The target is a lipoprotein, or possibly one domain of it.

Target sequence: MARRSLPTAAAFAVGAALLLTACGGGGDDGSKDKTEGAGGGSDKPSASASADPAGPDVSVPKDLNLVFDFSAPSDPKQAGAVDNAANYIRALKHGIVRQDANDPGYRYYSGAQAARYAKTQINAWIDGGWVPTGTDRYFKSDATELSEGKAVLVTFCRNQAKSFSKDIKGGKVHTGKESLDSYQKFSVLMSPPKGGDKIWKAQKIEVQGRVKECRG

Starting minibinder: MKIYTYSVIGFFFKDGRIIYYAKTFKTDKKLTDEQIEEIKQALVKEFGKEVRVIVEVIEEEEQ

A model of the two together, with the target as the first chain:
């Protein structure tokens, strides 16, 4: 009947998900070292607590070390998009720590599919009875303007090899080994500020797993 | 004609962590239940039978 109805090009095979990062080729150079911070001024020194002061609290407990090893692009629009992509991740983690699928943090920093992604992740942690601990590192950031500046695509790697689930009841930390599953690549489509809004918001997120280029 | 945006989210617990996969795609026809099941089985084949898979329409656009 329709058992072979899915066109292979519809990319229902997870392997095909690797193919369409074609736009992100130019990002490798953006992760320049520390001296760029002098030009940027805001070294995101308290990424977990000092997100947009007009926004909700996105702080996380001290036993969750969120590391954003991002370089600020020289273009202020792209720098803002990169900063707010990091804030979207912080807000998502805050929602997990709060065990609240309706936490205002991620809803402030996102919309559309990215908000649904955040809610789904928070619910998975609630269902497990867990909160995250350890070090969760995001790095190799890149920003690409799309649609003649109507959007910015922010990409970055994640290393979660040293981040673990902790039981809310009893506090047991479930450790495990590093594997290729510890490394993902994120692609976050950021929409520009509009109206009175001063922040870029995540609208769409794709997460590619087992990314060898994201080891480290 | 309508264009549908689908979201596929897969996640599983392994090595003390929750691991996520997320992808979107567009189509000009709603997927049948059988096609949605084929997507879920593809993710099960890739990540194992413990993977939770959510497939849903997240946007509809008129062309």

All structures and binding outcomes here come from computational prediction, and none has been measured in an experiment.

Round 1 makes three substitutions in the binder: F25->L, L43->E and E46->G. F25 rests against the target's F12. On the helix, L43 has no stable contact, while E46 forms a backbone hydrogen bond with the target's R210. Predicted binding is weaker, so the starting design remains the running best. None of the new residues holds on to the target, and the binder shifts. The lost contacts may matter, as may putting a helix-destabilizing glycine in a helix.

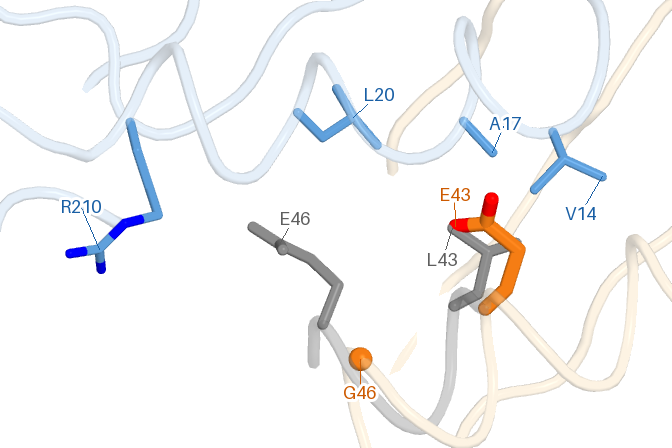
E46->G and L43->E near the target's V14, A17, L20 and R210, with old side chains in gray, new ones in orange and target residues in blue. These views use one predicted model apiece and draw its polar contacts as dashes; the text counts only contacts that most of the models share.

Round 2 brings Y20->P, Q35->T and I58->V. Y20, on the second strand, lies against the target's Q121 and hydrogen-bonds to its W125. Q35 touches target L6, and I58 touches target Q113 and R116. This time predicted binding is stronger, and the trio becomes the running best. The binder repositions, with P20 nestled against target Y117, Q184 and V207. T35 loses contact, and V58 keeps the same partners. A compact ring may suit this largely nonpolar patch, though proline's contribution cannot be separated from the other two.

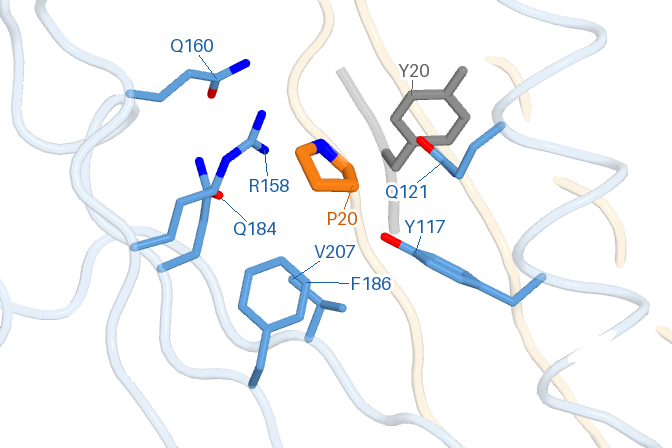
Y20->P among the target's Y117, Q121, Q184, F186 and V207.

Round 3 tries F11->Y, E46->A and I54->A. F11, on the first strand, sits against the target's helical T120 and A124. E46 grazes target L20 and R210, and I54 grazes T120. The set is dropped, as predicted binding weakens. Y11 retains only A124, A54 loses touch, and A46 meets target L19. Reduced coverage of T120 is a plausible cause, but no single substitution can be blamed.

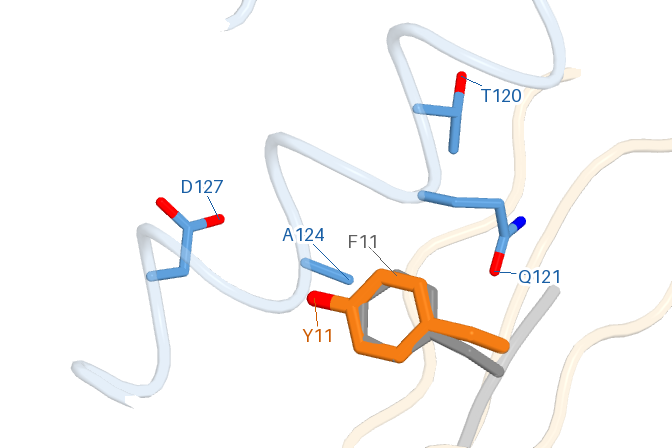
F11->Y beside the target's T120, Q121, A124 and D127.

Round 4 is K26->D, replacing a lysine that sits near the like charge of the target's K204. Predicted binding is essentially unchanged, and K26 stays. The aspartate removes that pairing but finds no lasting partner, which suggests the repulsion costs little.

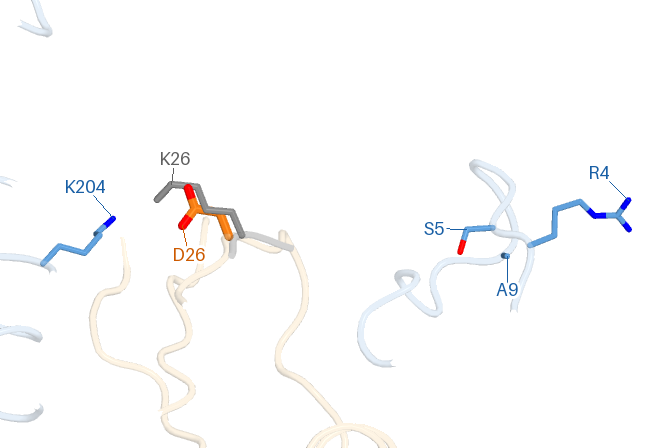
K26->D with the target's R4, S5, A9 and K204.

Round 5 combines A22->G, L43->K and E46->S. A22 fits against the target's Y117, E206 and V207, pairing backbone to backbone with V207. L43 has no regular partner, and E46 only brushes target L20 and R210. Weaker predicted binding leaves the running best in place. G22 keeps the backbone hydrogen bond but loses the packing, P20 comes away from Y117 and V207, and neither K43 nor S46 engages. The alanine methyl may fill a useful space, and glycine may also loosen the strand.

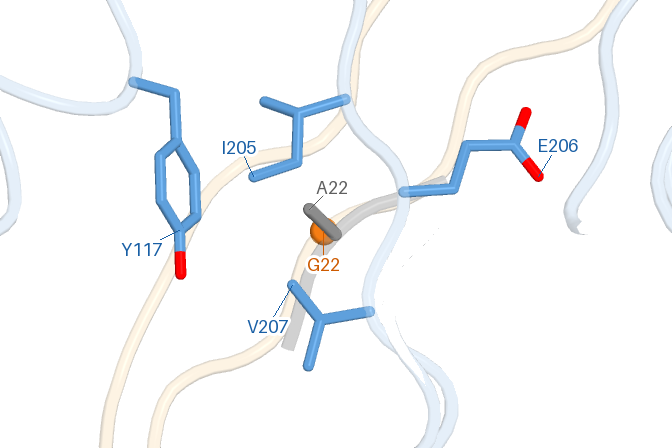
A22->G next to the target's Y117, I205, E206 and V207.

In round 6, E38->D shortens a helix residue with no consistent target contact. There is no real change in predicted binding, so E38 is retained. D38 keeps the charge and only skims the target's A2 and R4, apparently too lightly to matter.

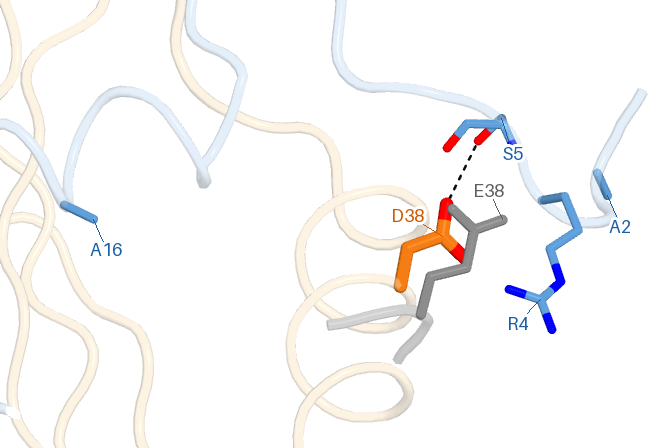
E38->D near the target's A2, R4, S5 and A16.

Round 7 introduces I9->Y, I18->L and I39->A. I9 leans on the target's Y117 and T120. I18 sits against its A124, W125 and W130, with a backbone hydrogen bond to Q160, and I39 touches target L19. Predicted binding is far weaker, and all three are discarded. Y9 adds target R116, L18 keeps its partners, and A39 moves to target A16. Elsewhere, binder F11, I19 and P20 lose their hold on T120, D181 and Y117, respectively. Bulk at position 9 may displace neighbors, or giving up isoleucines may unsettle the binder's fold.

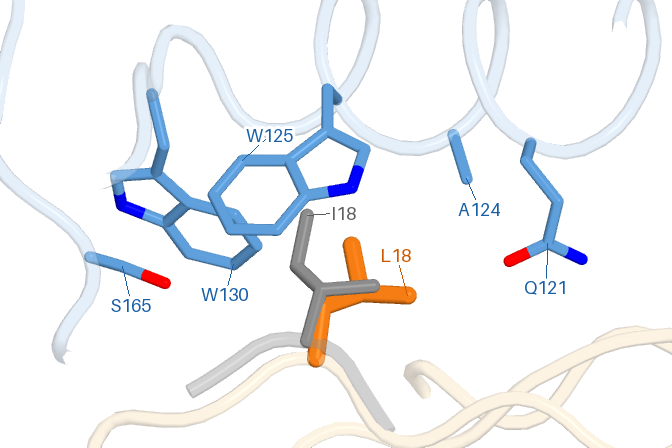
I18->L among the target's Q121, A124, W125, W130 and S165.

Round 8 tests I54->M, where the third-strand isoleucine just reaches the target's T120. Predicted binding holds about level, and I54 stays. Methionine settles more fully against T120, so extra contact here seems to bring little by itself.

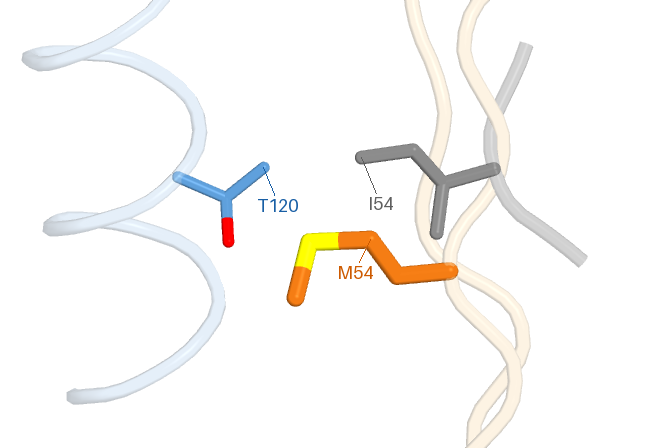
I54->M beside the target's T120.

Round 9 is R52->K, on the same strand, where the arginine forms a salt bridge with the target's D127. Predicted binding strengthens, and K52 joins the running best. Lysine preserves the bridge and also lies along target T120, N123 and A124. As the binder adjusts, F11 gains target Y117 and Q121 and K14 presses against D181, although I18 leaves A124 and P20 leaves Y117. This substitution acts alone, so it earns the credit. The slimmer side chain probably fits closer to the target helix while still supplying the charge.

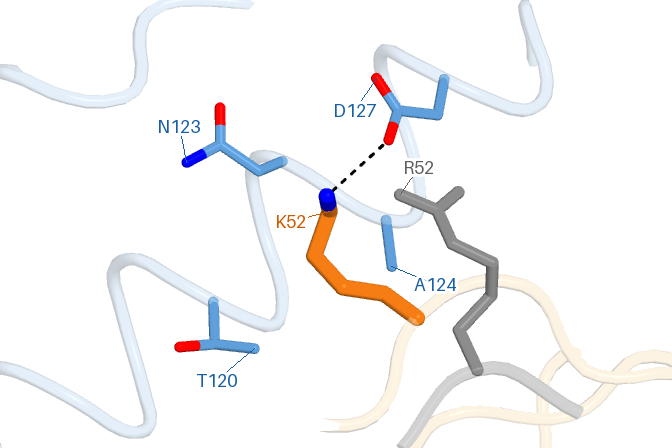
R52->K with the target's T120, N123, A124 and D127, the old binder superimposed on the new pose.

Round 10 makes E56->D, at a glutamate salt-bridged to the target's R116. Little happens to predicted binding, and the substitution is not kept. The shorter aspartate loses the bridge, implying that this ion pair contributes little.

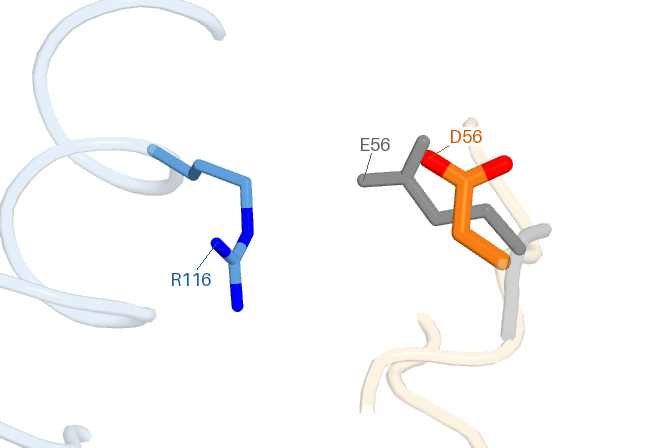
E56->D and the target's R116.

Round 11 groups K14->E, I39->L and E46->D. K14 forms a salt bridge with the target's D181, while also lying near its positive R210. I39 touches target V14, and E46 rests on target T21 and R210. The result is much weaker predicted binding, and the running best stands. E14 now puts a negative charge by D181, D46 loses contact, and L39 switches to target F12. The binder moves, pulling F11 off Y117 and Q121 and F13 off H174. Turning attraction into repulsion at D181 is a likely contributor, though it is not tested alone.

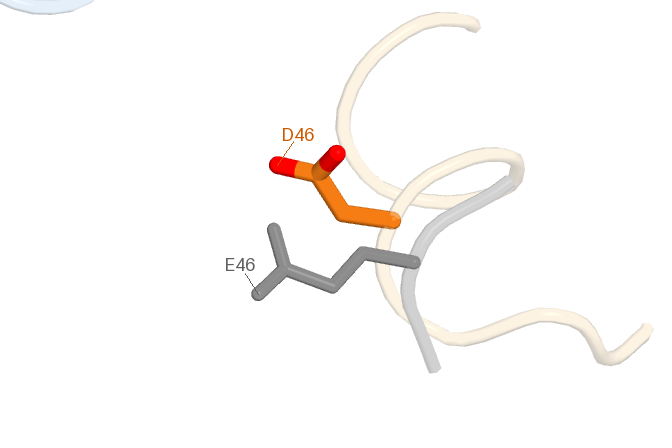
E46->D, with the old binder superimposed on the new pose and no target residue near enough to draw.

Round 12 changes only that lysine facing the target's D181, with K14->R. Predicted binding is about the same, so K14 remains. Arginine maintains the salt bridge and stays near target R210, consistent with positive charge mattering more than exact shape here.

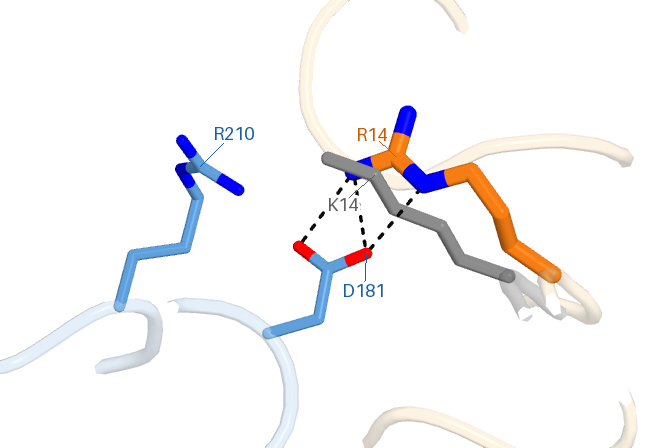
K14->R with the target's D181 and R210.

Round 13 applies A22->V, T24->S and I54->A. A22 lies against the target's Y117, E206 and V207, T24 packs with K204 and hydrogen-bonds to it and E206, and I54 touches T120. Predicted binding comes out weaker, and none is adopted. V22 keeps the same partners in a shifted pose, S24 retains only the backbone bond to E206, and A54 hardly reaches T120. The smaller residues probably give up useful grip, while valine may crowd the space alanine fills.

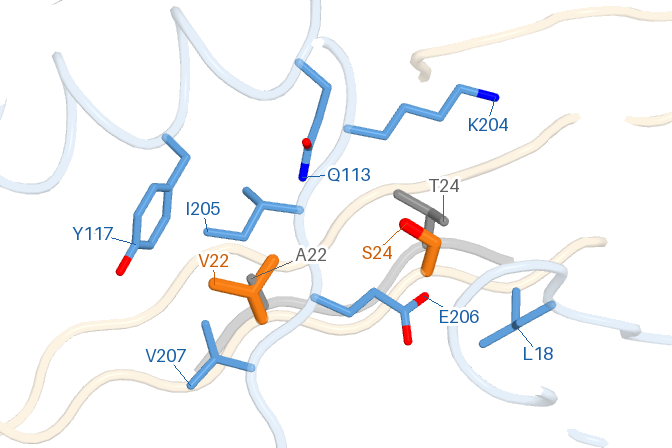
A22->V and T24->S with the target's Y117, K204, I205, E206 and V207.

Round 14 involves D15->K, P20->K and E56->N. D15, in the loop between the first two strands, touches the target's G176 near its negative D181. P20 sits on target Q184 and V207, and E56 pairs with R116. Predicted binding is far weaker, and the set is rejected. The variant has no reliably modelled placement, so its contacts cannot explain the result. Burying lysine in the largely nonpolar patch at position 20 is one possibility. Losing the R116 bridge is a less likely cause, since round 10 tolerates that.

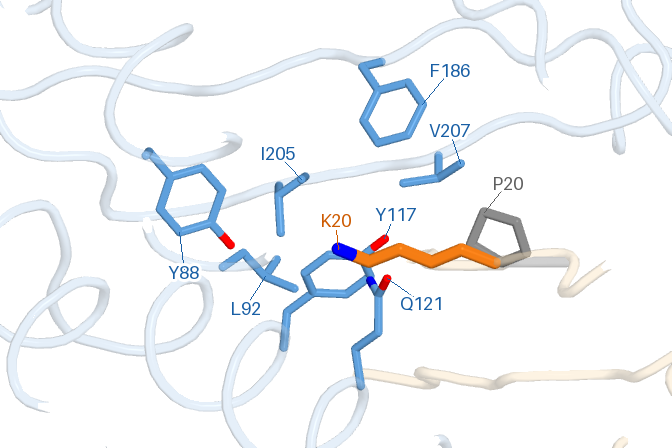
P20->K superimposed on the earlier design's pose, near the target's Y88, L92, Y117, F186 and V207.

Round 15 is E37->D, at a helix position without a persistent target contact. Predicted binding barely moves, and E37 stays. Aspartate finds no partner either, as expected for a conservative change away from the interface.

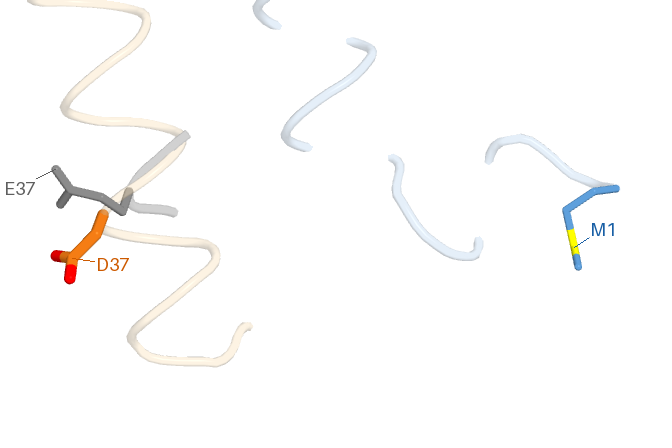
E37->D with the target's M1.

The best design overall is the one from round 9. It carries Y20->P, Q35->T, I58->V and R52->K, with a confidently modelled interface and far stronger predicted binding than the start.

Final minibinder: MKIYTYSVIGFFFKDGRIIPYAKTFKTDKKLTDETIEEIKQALVKEFGKEVKVIVEVVEEEEQ

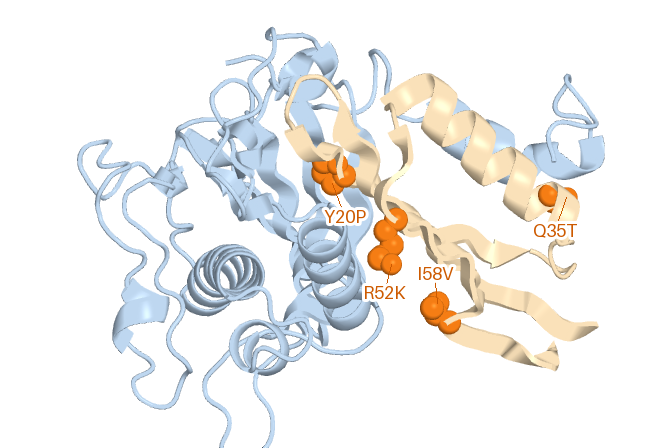
The whole final complex, with the target in pale blue, the binder in pale orange and side chains that differ from the start as orange spheres.

Against this target, the predictions favor a binder whose strands present well-fitted nonpolar side chains. I9 and F11 cover the target helix around Y117 to A124, while F13 and I18 meet its W130. Binder G16 and R17 hydrogen-bond to the target's Q160 to S165 stretch, though neither is varied. Along the target's K204 to V207 strand, the favored design has compact P20, small A22 for backbone pairing and packing, and T24 for hydrogen bonds. Most of these preferences rest on grouped substitutions or modelled contacts.

The clearest single preference is lysine over arginine at binder position 52, pairing with target D127 while lying along the helix. Position 14 accepts either positive residue opposite target D181. The predictions argue, less directly, against an acid at 14, lysine at 20, tyrosine at 9 or 11, resizing A22, and trimming T24, E46 or I54. The swaps at binder positions 26, 37, 38 and 56, and methionine at 54, make little difference to predicted binding.